# Mutating a nanobody against a bacterial lipoyl-binding domain

The starting design was a 112-residue nanobody that met its target, a bacterial lipoyl-binding domain-containing protein, mainly through CDR2 and CDR3. All structures and binding effects described here were predicted, not measured.

Target: MSVTVLVKLPKLGLTMQEGELVDWLVSDGDTVEAGQPIYLLGTDKVEHEIDSPAAGTIRLIGEVETKYQVGDVLAKIAPA

Starting nanobody: EVQLVESGGGLVQAGGSLRLSCVASGIDIEDDTLAWYRQPPGNERDWVATIQGGNTLYADSVKGRFTVSRDNAKNTLYLQMNSLEPEDTATYYCWDFAYQIWGQGTLVTVSS

Computed backbone of the complex, before any changes:
């Protein structure tokens, strides 16, 4: 039975509440590896590459240049 | 104040077992996506296992030999490593995706 791993917006600082999805570094339907950079997260003055938490087929949910809250689901990964 | 601390590494003979621990402080790991990575000497950091909720995922090279688990009461992530091989020699790191933090690492050396 397939399992889905959720890719959520991380909390990069203890007081952080939101961040911007600046760009996707992969395409919808791509096969990704765990630890592979998959999107660029913008905070205050810095951009961070966010790595995939799992290997598998990624489905993109979040829209670029859009602000999301910590914990919002930005993608789903279906492991092989 | 927020940190992950790995322990349990050491020297073990091939075929042996070790259990690694990763104790979190300053955060609650209960609902977090947590992972183990390892860095063999002179090589890049490789993914080993991920746990999210009740779901566990493993790299092909460790399936059937390694088991990731967590104890929410102790705020601790574990990696049970069985049937160890020399190729498992590496510094093992825990990682919390929710906070994007790494531990300091614990060295596992598997001798022939």
């Amino acid at each position: 039975m397939s399992v889905t791993v959720l890719v959520k917006l991380p909390k990069l600082g203890l007081t952080m509440q939101e961040g911007e999805l600046v760009d996707w570094l992969v395409s919808d339907g791509d096969t990704v590896e765990a630890g592979q950079p998959i999107y660029l997260l913008g905070t205050d003055k810095v951009e961070h590459e966010i790595d995939s938490p799992a290997a598998g087929t990624i489905r993109l949910i979040g829209e670029v240049e859009t602000k999301y809250q910590v914990g919002d689901v930005l993608a789903k990964i279906a492991p092989a | 104040e927020v940190q992950l601390v790995e322990s349990g590494g050491g020297l073990v003979q091939a075929g042996g077992s070790l259990r690694l621990s990763c104790v979190a402080s300053g955060i609650d790991i209960e609902d977090d996506t947590l992972a183990w990575y390892r860095q063999p000497p002179g090589n890049e950091r490789d993914w080993v296992a991920t746990i999210q909720g009740g779901n566990t995922l493993y790299a092909d090279s460790v399936k059937g030999r390694f088991t990731v688990s967590r104890d929410n009461a102790k705020n601790t992530l574990y990696l049970q490593m069985n049937s160890l091989e020399p190729e498992d020699t590496a510094t093992y790191y825990c990682w919390d995706f929710a906070y994007q933090i790494w531990g300091q690492g614990t060295l596992v050396t598997v001798s022939s």

Numbering runs sequentially along each chain, without an antibody scheme. CDR2 lay against target V3, V5, L6 and P79, and hydrogen-bonded to the backbone of L6 and P53. CDR3 covered target K8, P10, K11, L12, I50 and P53. From the framework, V2 touched target L14 and W47 touched target A34.

Each design was made from, and compared with, the best one so far, called the baseline.

## L57Q

L57Q, in CDR2, was expected to give a stronger binder. Leucine had rested on target P79, whereas glutamine lay along target A54 and A55 and hydrogen-bonded to the A55 backbone. A polar partner for that backbone probably mattered more than the lost proline contact. Q57 entered the baseline.

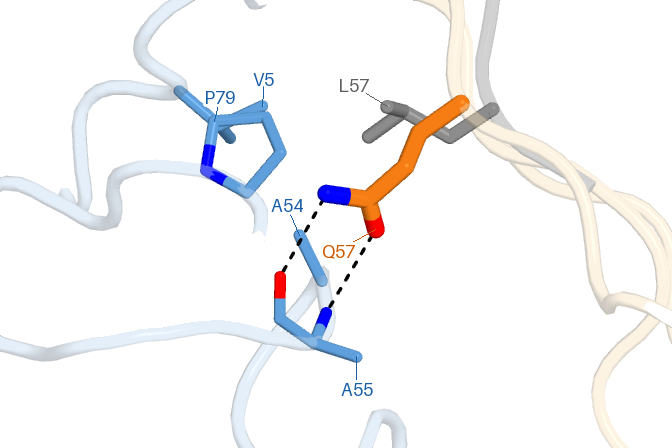
L57Q beside target V5, A54, A55 and P79, with the old side chain gray, the new one orange and target residues blue. In every panel, a dashed line is a polar contact in that particular model; some don't hold up in repeat predictions, and the text doesn't count them.

## T33A

With T33A in CDR1, computed binding went down. Threonine had sat against target P53, but alanine only grazed it, and binder W95 lost its own contact there. Thinner cover over the proline ring was a likely cause, and T33 stayed.

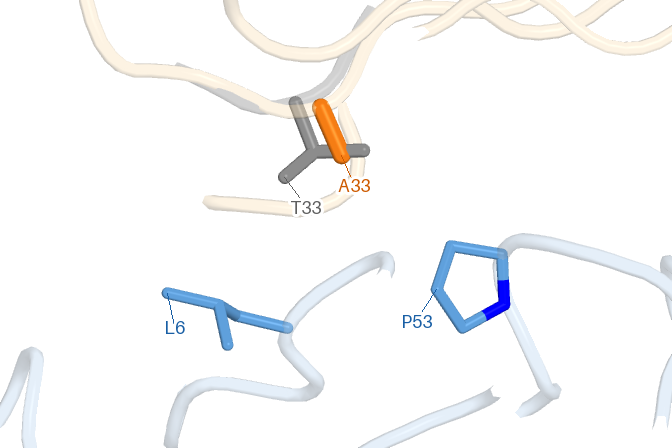
T33A with target L6 and P53.

## F97Y, Y99V and Q100N

The CDR3 mutations F97Y, Y99V and Q100N were together predicted to be very damaging. The original residues had covered target I50 and P53, K11, and P10 and L12, respectively. The variant could not be placed reliably, so its contacts were unknown and no single mutation could be blamed. The set was dropped.

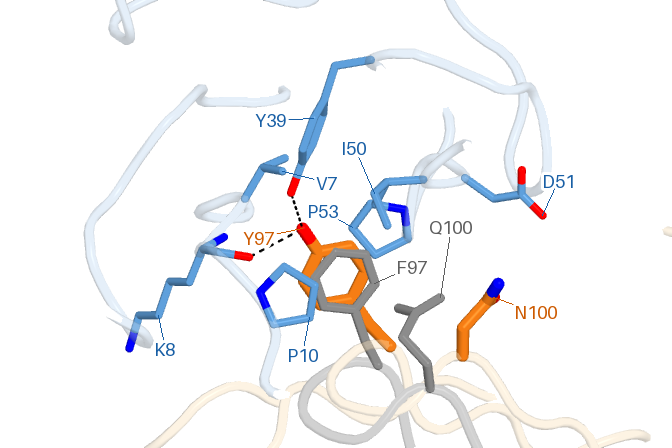
F97Y and Q100N with target V7, K8, P10, Y39, I50, D51 and P53.

## Q57D

Q57D, in CDR2, was expected to hurt badly, and it left the binding pose uncertain. Aspartate is shorter than glutamine, charged and normally unable to donate a hydrogen bond, so it may have failed to replace the bond to target A55. Q57 remained.

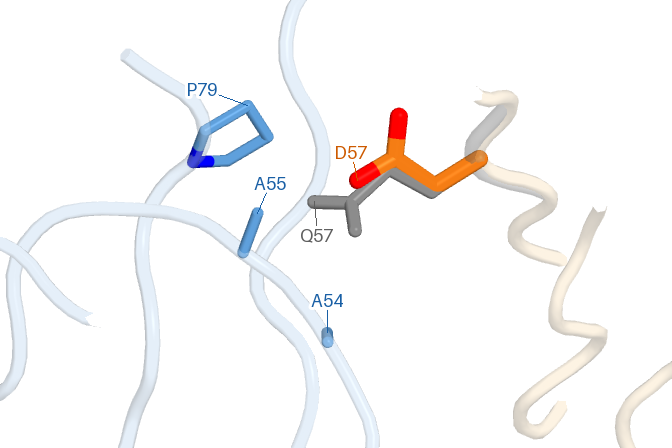
Q57D, superimposed on the baseline pose, with target A54, A55 and P79.

## N55Y

Computed binding rose sharply with N55Y in CDR2. Asparagine had touched target V3 and hydrogen-bonded to the target T4 backbone. Tyrosine gave up that bond but spread across target V3, V5 and P79. Covering this nonpolar patch with a broad ring plausibly explained the gain, and Y55 was carried forward.

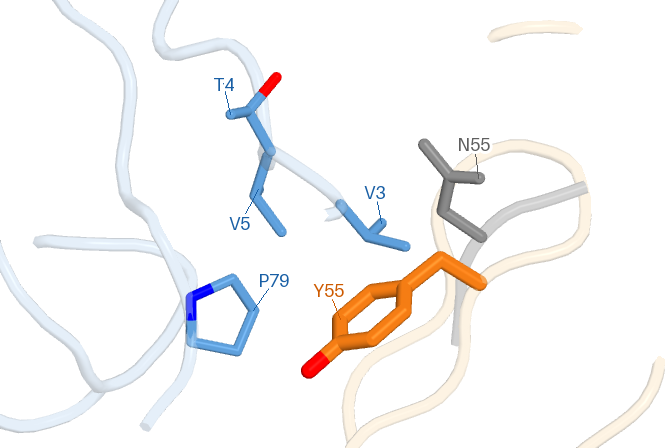
N55Y with target V3, T4, V5 and P79.

## A98V

A98V, in CDR3, was expected to make a much weaker binder. Both residues formed the same backbone-to-backbone hydrogen bond with target K11, so the contacts did not explain the loss. Valine branches close to the main chain and may have strained the loop. It was rejected.

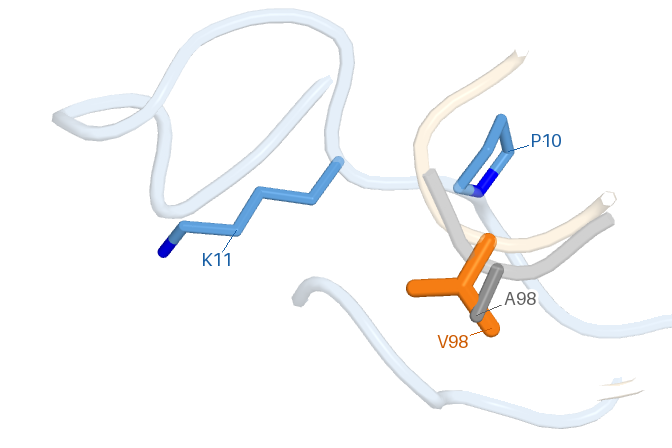
A98V with target P10 and K11.

## T33I, Q52F and Q57L

Combining T33I in CDR1 with Q52F and Q57L in CDR2 sent computed binding far down. I33 still touched target P53. F52 met target V3 and V5 but lost glutamine's hydrogen bond to the target L6 backbone. L57 returned to target P79, giving up the A55 bond, while binder Y55 lost target V5 and P79.

New contacts, from binder Y37 to the target G35 backbone and from binder F97 to target V7, evidently did not compensate. Reversing the favorable L57Q probably contributed, though the effects could not be separated. None was kept.

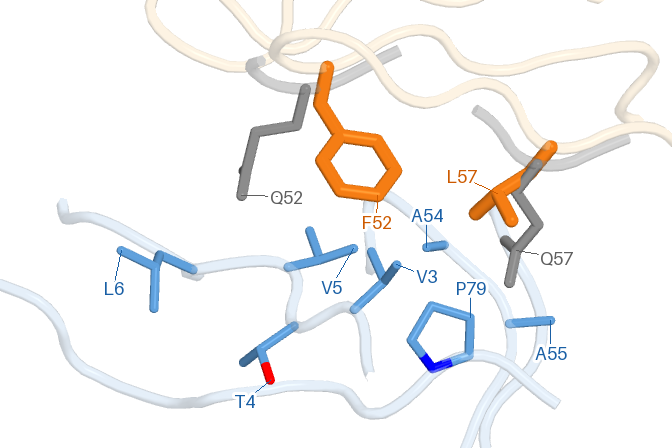
Q52F and Q57L with target V3, T4, V5, L6, A54, A55 and P79.

## A98W

A98W, in CDR3, was predicted to be damaging. Tryptophan preserved the backbone bond to target K11 and added contacts with target K8, K11, V70 and G71. More contact thus did not mean better predicted binding, perhaps because the bulky ring was awkward to accommodate. Alanine stayed.

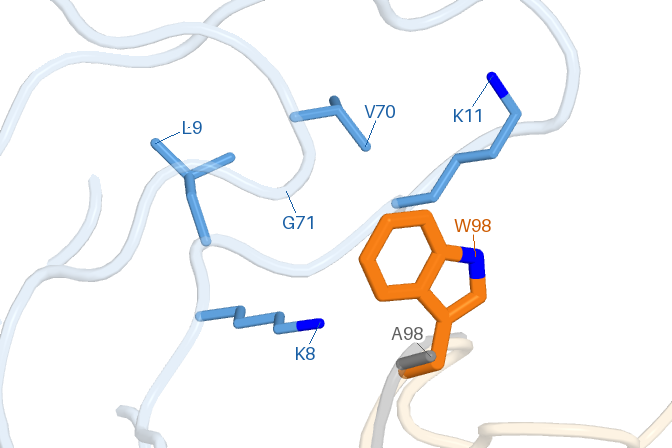
A98W with target K8, L9, K11, V70 and G71.

## D31A

The CDR1 mutation D31A was predicted to be tolerated, with binding about unchanged. Neither side chain touched the target consistently, which probably explained why removing the charge mattered little. The baseline kept D31.

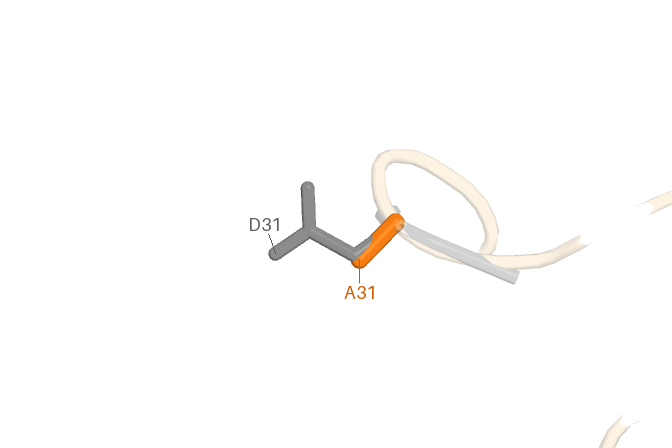
D31A, with no target residue near enough to be drawn.

## D31E, Y55W and Q100L

D31E in CDR1, Y55W in CDR2 and Q100L in CDR3 were jointly expected to hurt greatly. E31 stayed clear of the target. W55 added target A54 to the patch tyrosine had covered, and L100 added target I50 to P10 and L12. Meanwhile binder F97 exchanged target I50 for S52, and binder T50 settled against target P53.

The larger or greasier side chains may have disturbed their neighbors, but the contacts offered no clear cause. The design was discarded.

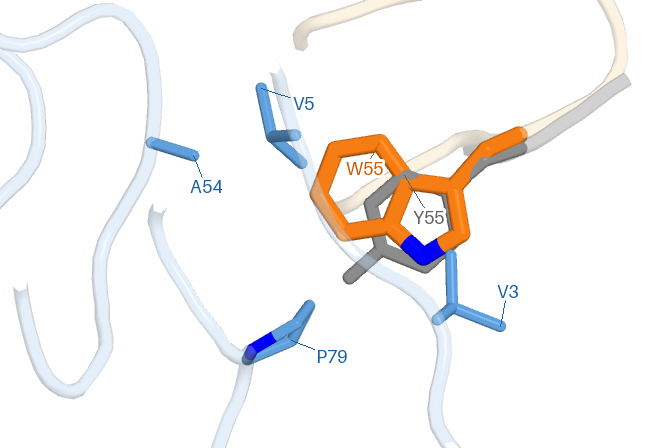
Y55W with target V3, V5, A54 and P79.

## Q57V, Y99D and Q100W

A much weaker binder was expected from Q57V in CDR2 with Y99D and Q100W in CDR3. No dependable pose emerged. Valine lacks the amide that suited target A55, aspartate lacks the ring that lay on target K11, and tryptophan brings far more bulk to target P10 and L12. Any of these could have been responsible, and all were dropped.

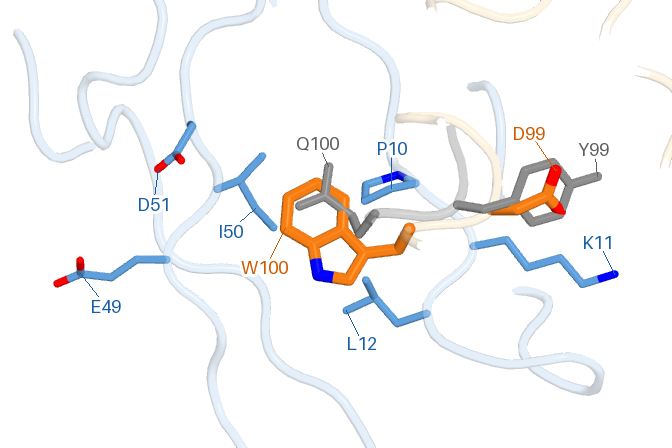
Q100W and Y99D with target P10, K11, L12, E49, I50 and D51.

## Y99F

Y99F, in CDR3, left computed binding about level. Phenylalanine rested on target K11 as tyrosine had, and binder F97 picked up target K8. The hydroxyl therefore seemed dispensable, consistent with a ring lying along the lysine's hydrocarbon stem. Y99 was retained.

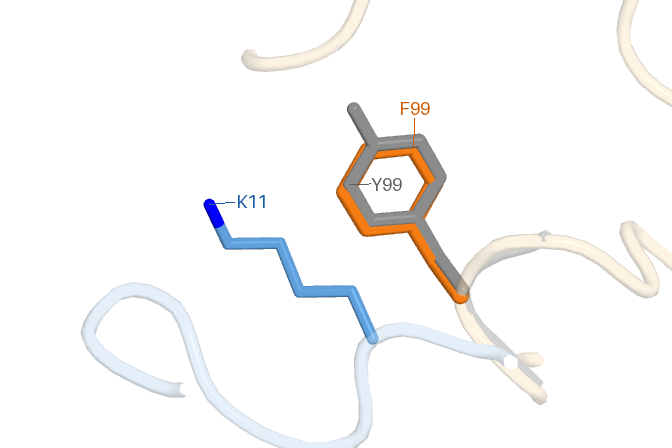
Y99F with target K11.

## T50V

T50V, in CDR2, was expected to hurt. Threonine had hydrogen-bonded to the target P53 backbone, while valine merely brushed target P53 and A54. Since the two have nearly the same shape, the missing hydroxyl was the likely reason. T50 stayed.

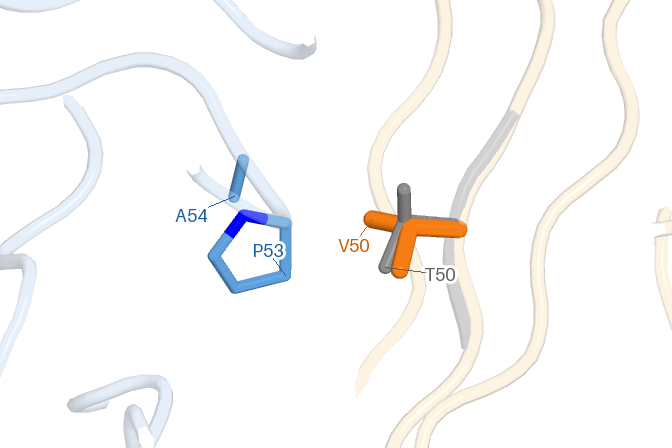
T50V with target P53 and A54.

## Y55K

Computed binding fell steeply with Y55K in CDR2, and the variant had no trustworthy placement. A charged lysine was presumably a poor substitute for tyrosine on the nonpolar surface of target V3, V5 and P79. It was not adopted.

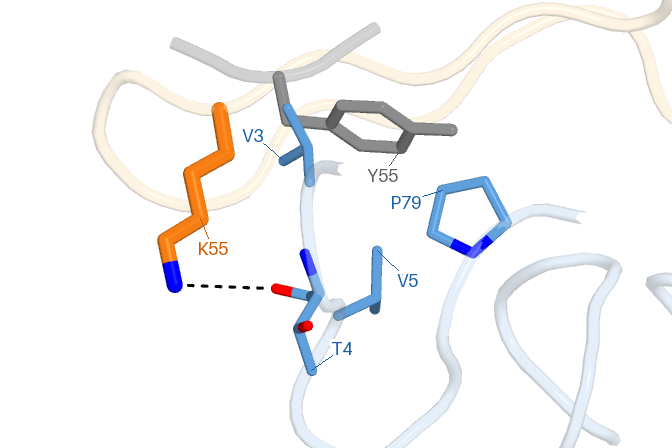
Y55K with target V3, T4, V5 and P79.

## W95L

W95L, in CDR3, was predicted to be roughly neutral. In this baseline tryptophan had no persistent target contact, and leucine made none either. Binder F97 lost target I50 at little apparent cost. W95 was left in place.

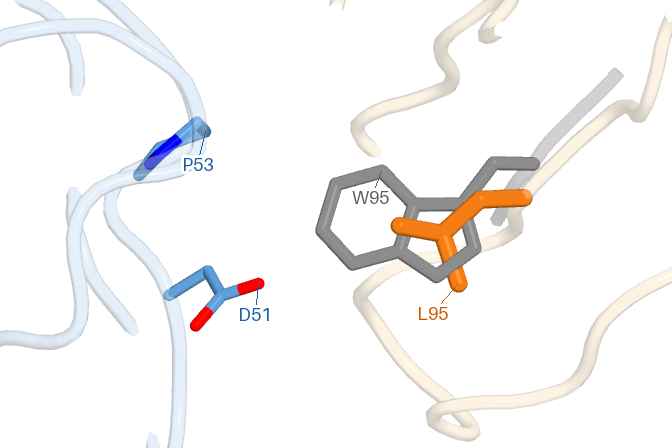
W95L with target D51 and P53.

## A98D

A98D, in CDR3, was predicted to be advantageous. Aspartate kept the backbone bond to target K11 and added a salt bridge to target K8. Because valine and tryptophan had both fared poorly here, the gain probably came from complementary charge rather than added size. D98 joined the baseline.

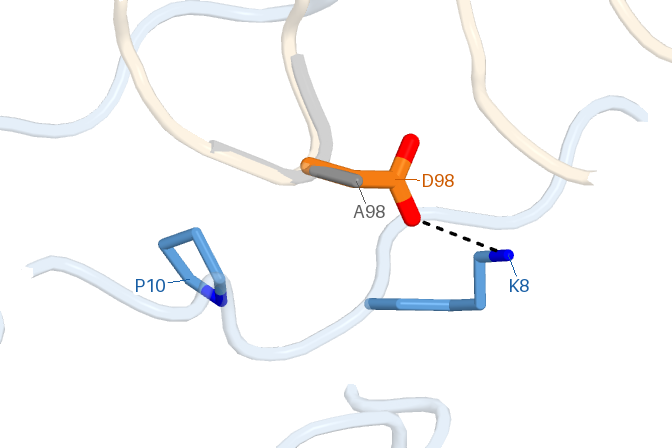
A98D with target K8 and P10.

## Q52W, Y55M and F97Y

Computed binding went up when Q52W and Y55M in CDR2 were combined with F97Y in CDR3. W52 gave up target L6, hydrogen-bonded to the target V3 backbone and covered V5 and P79. M55 touched only target V3, so tryptophan appeared to take over much of tyrosine's role.

Y97 kept target I50 and P53, lay against target K8, and hydrogen-bonded to the K8 backbone and to target Y39. Binder T33 gained contact with target P53 and binder Y37 bonded to the target G35 backbone, while Q57 lost target A54.

All three mutations were kept, though none could be credited alone. F97Y had also belonged to a damaging combination, which showed how little a group's outcome can say about one member.

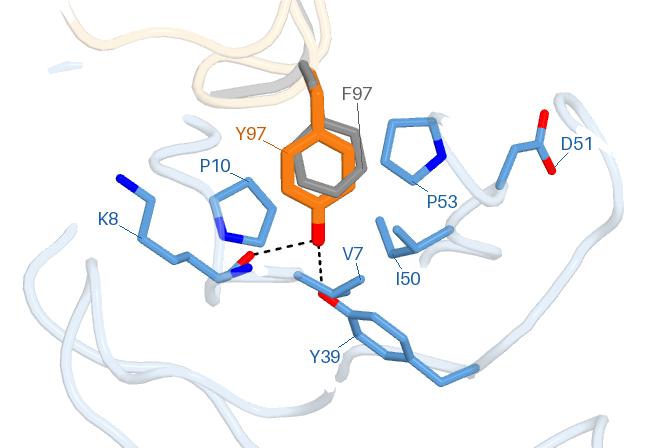
F97Y with target V7, K8, P10, Y39, I50, D51 and P53.

## The final design

The best design carried Q52W, Y55M, L57Q, F97Y and A98D. It had a confidently modelled interface and was expected to be a much stronger binder than the starting nanobody.

Final nanobody: EVQLVESGGGLVQAGGSLRLSCVASGIDIEDDTLAWYRQPPGNERDWVATIWGGMTQYADSVKGRFTVSRDNAKNTLYLQMNSLEPEDTATYYCWDYDYQIWGQGTLVTVSS

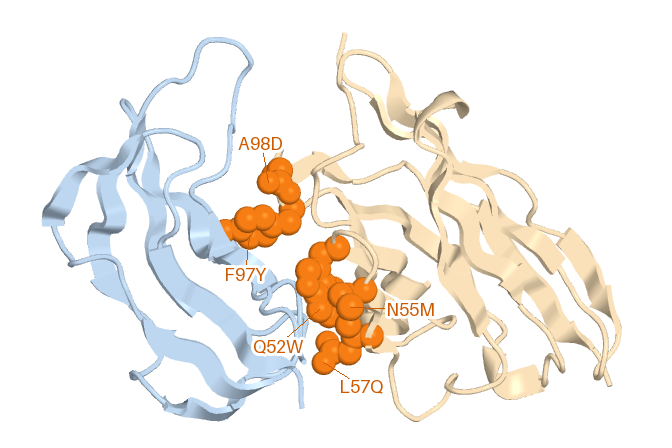
The whole final complex, with the target pale blue, the binder pale orange and side chains that differ from the start as orange spheres.

## What this target wants from a binder

The predictions favored an aromatic ring over target V3, V5 and P79, supplied by binder Y55 or by W52 alongside M55. Nearby, they favored polar side chains that could bond to the target backbone: threonine at binder position 50 for P53, and glutamine at 57 for A55. Threonine at 33 was preferred to alanine beside target P53.

In CDR3, the favored arrangement had an aromatic residue at 97 against target I50 and P53, and aspartate at 98 paired with target K8 while its backbone bonded to K11. Either tyrosine or phenylalanine served at 99. Q100 covered target P10, L12 and I50, but was never changed alone, so its requirements remained uncertain. Binder positions 31 and 95 each tolerated a smaller residue.

The predictions argued against lysine at binder position 55, aspartate at 57, valine at 50, and valine or tryptophan at 98. Overall they favored nonpolar cover on the target's valine and proline patch, with hydrogen bonds and charge matched to specific partners, over simply adding bulk.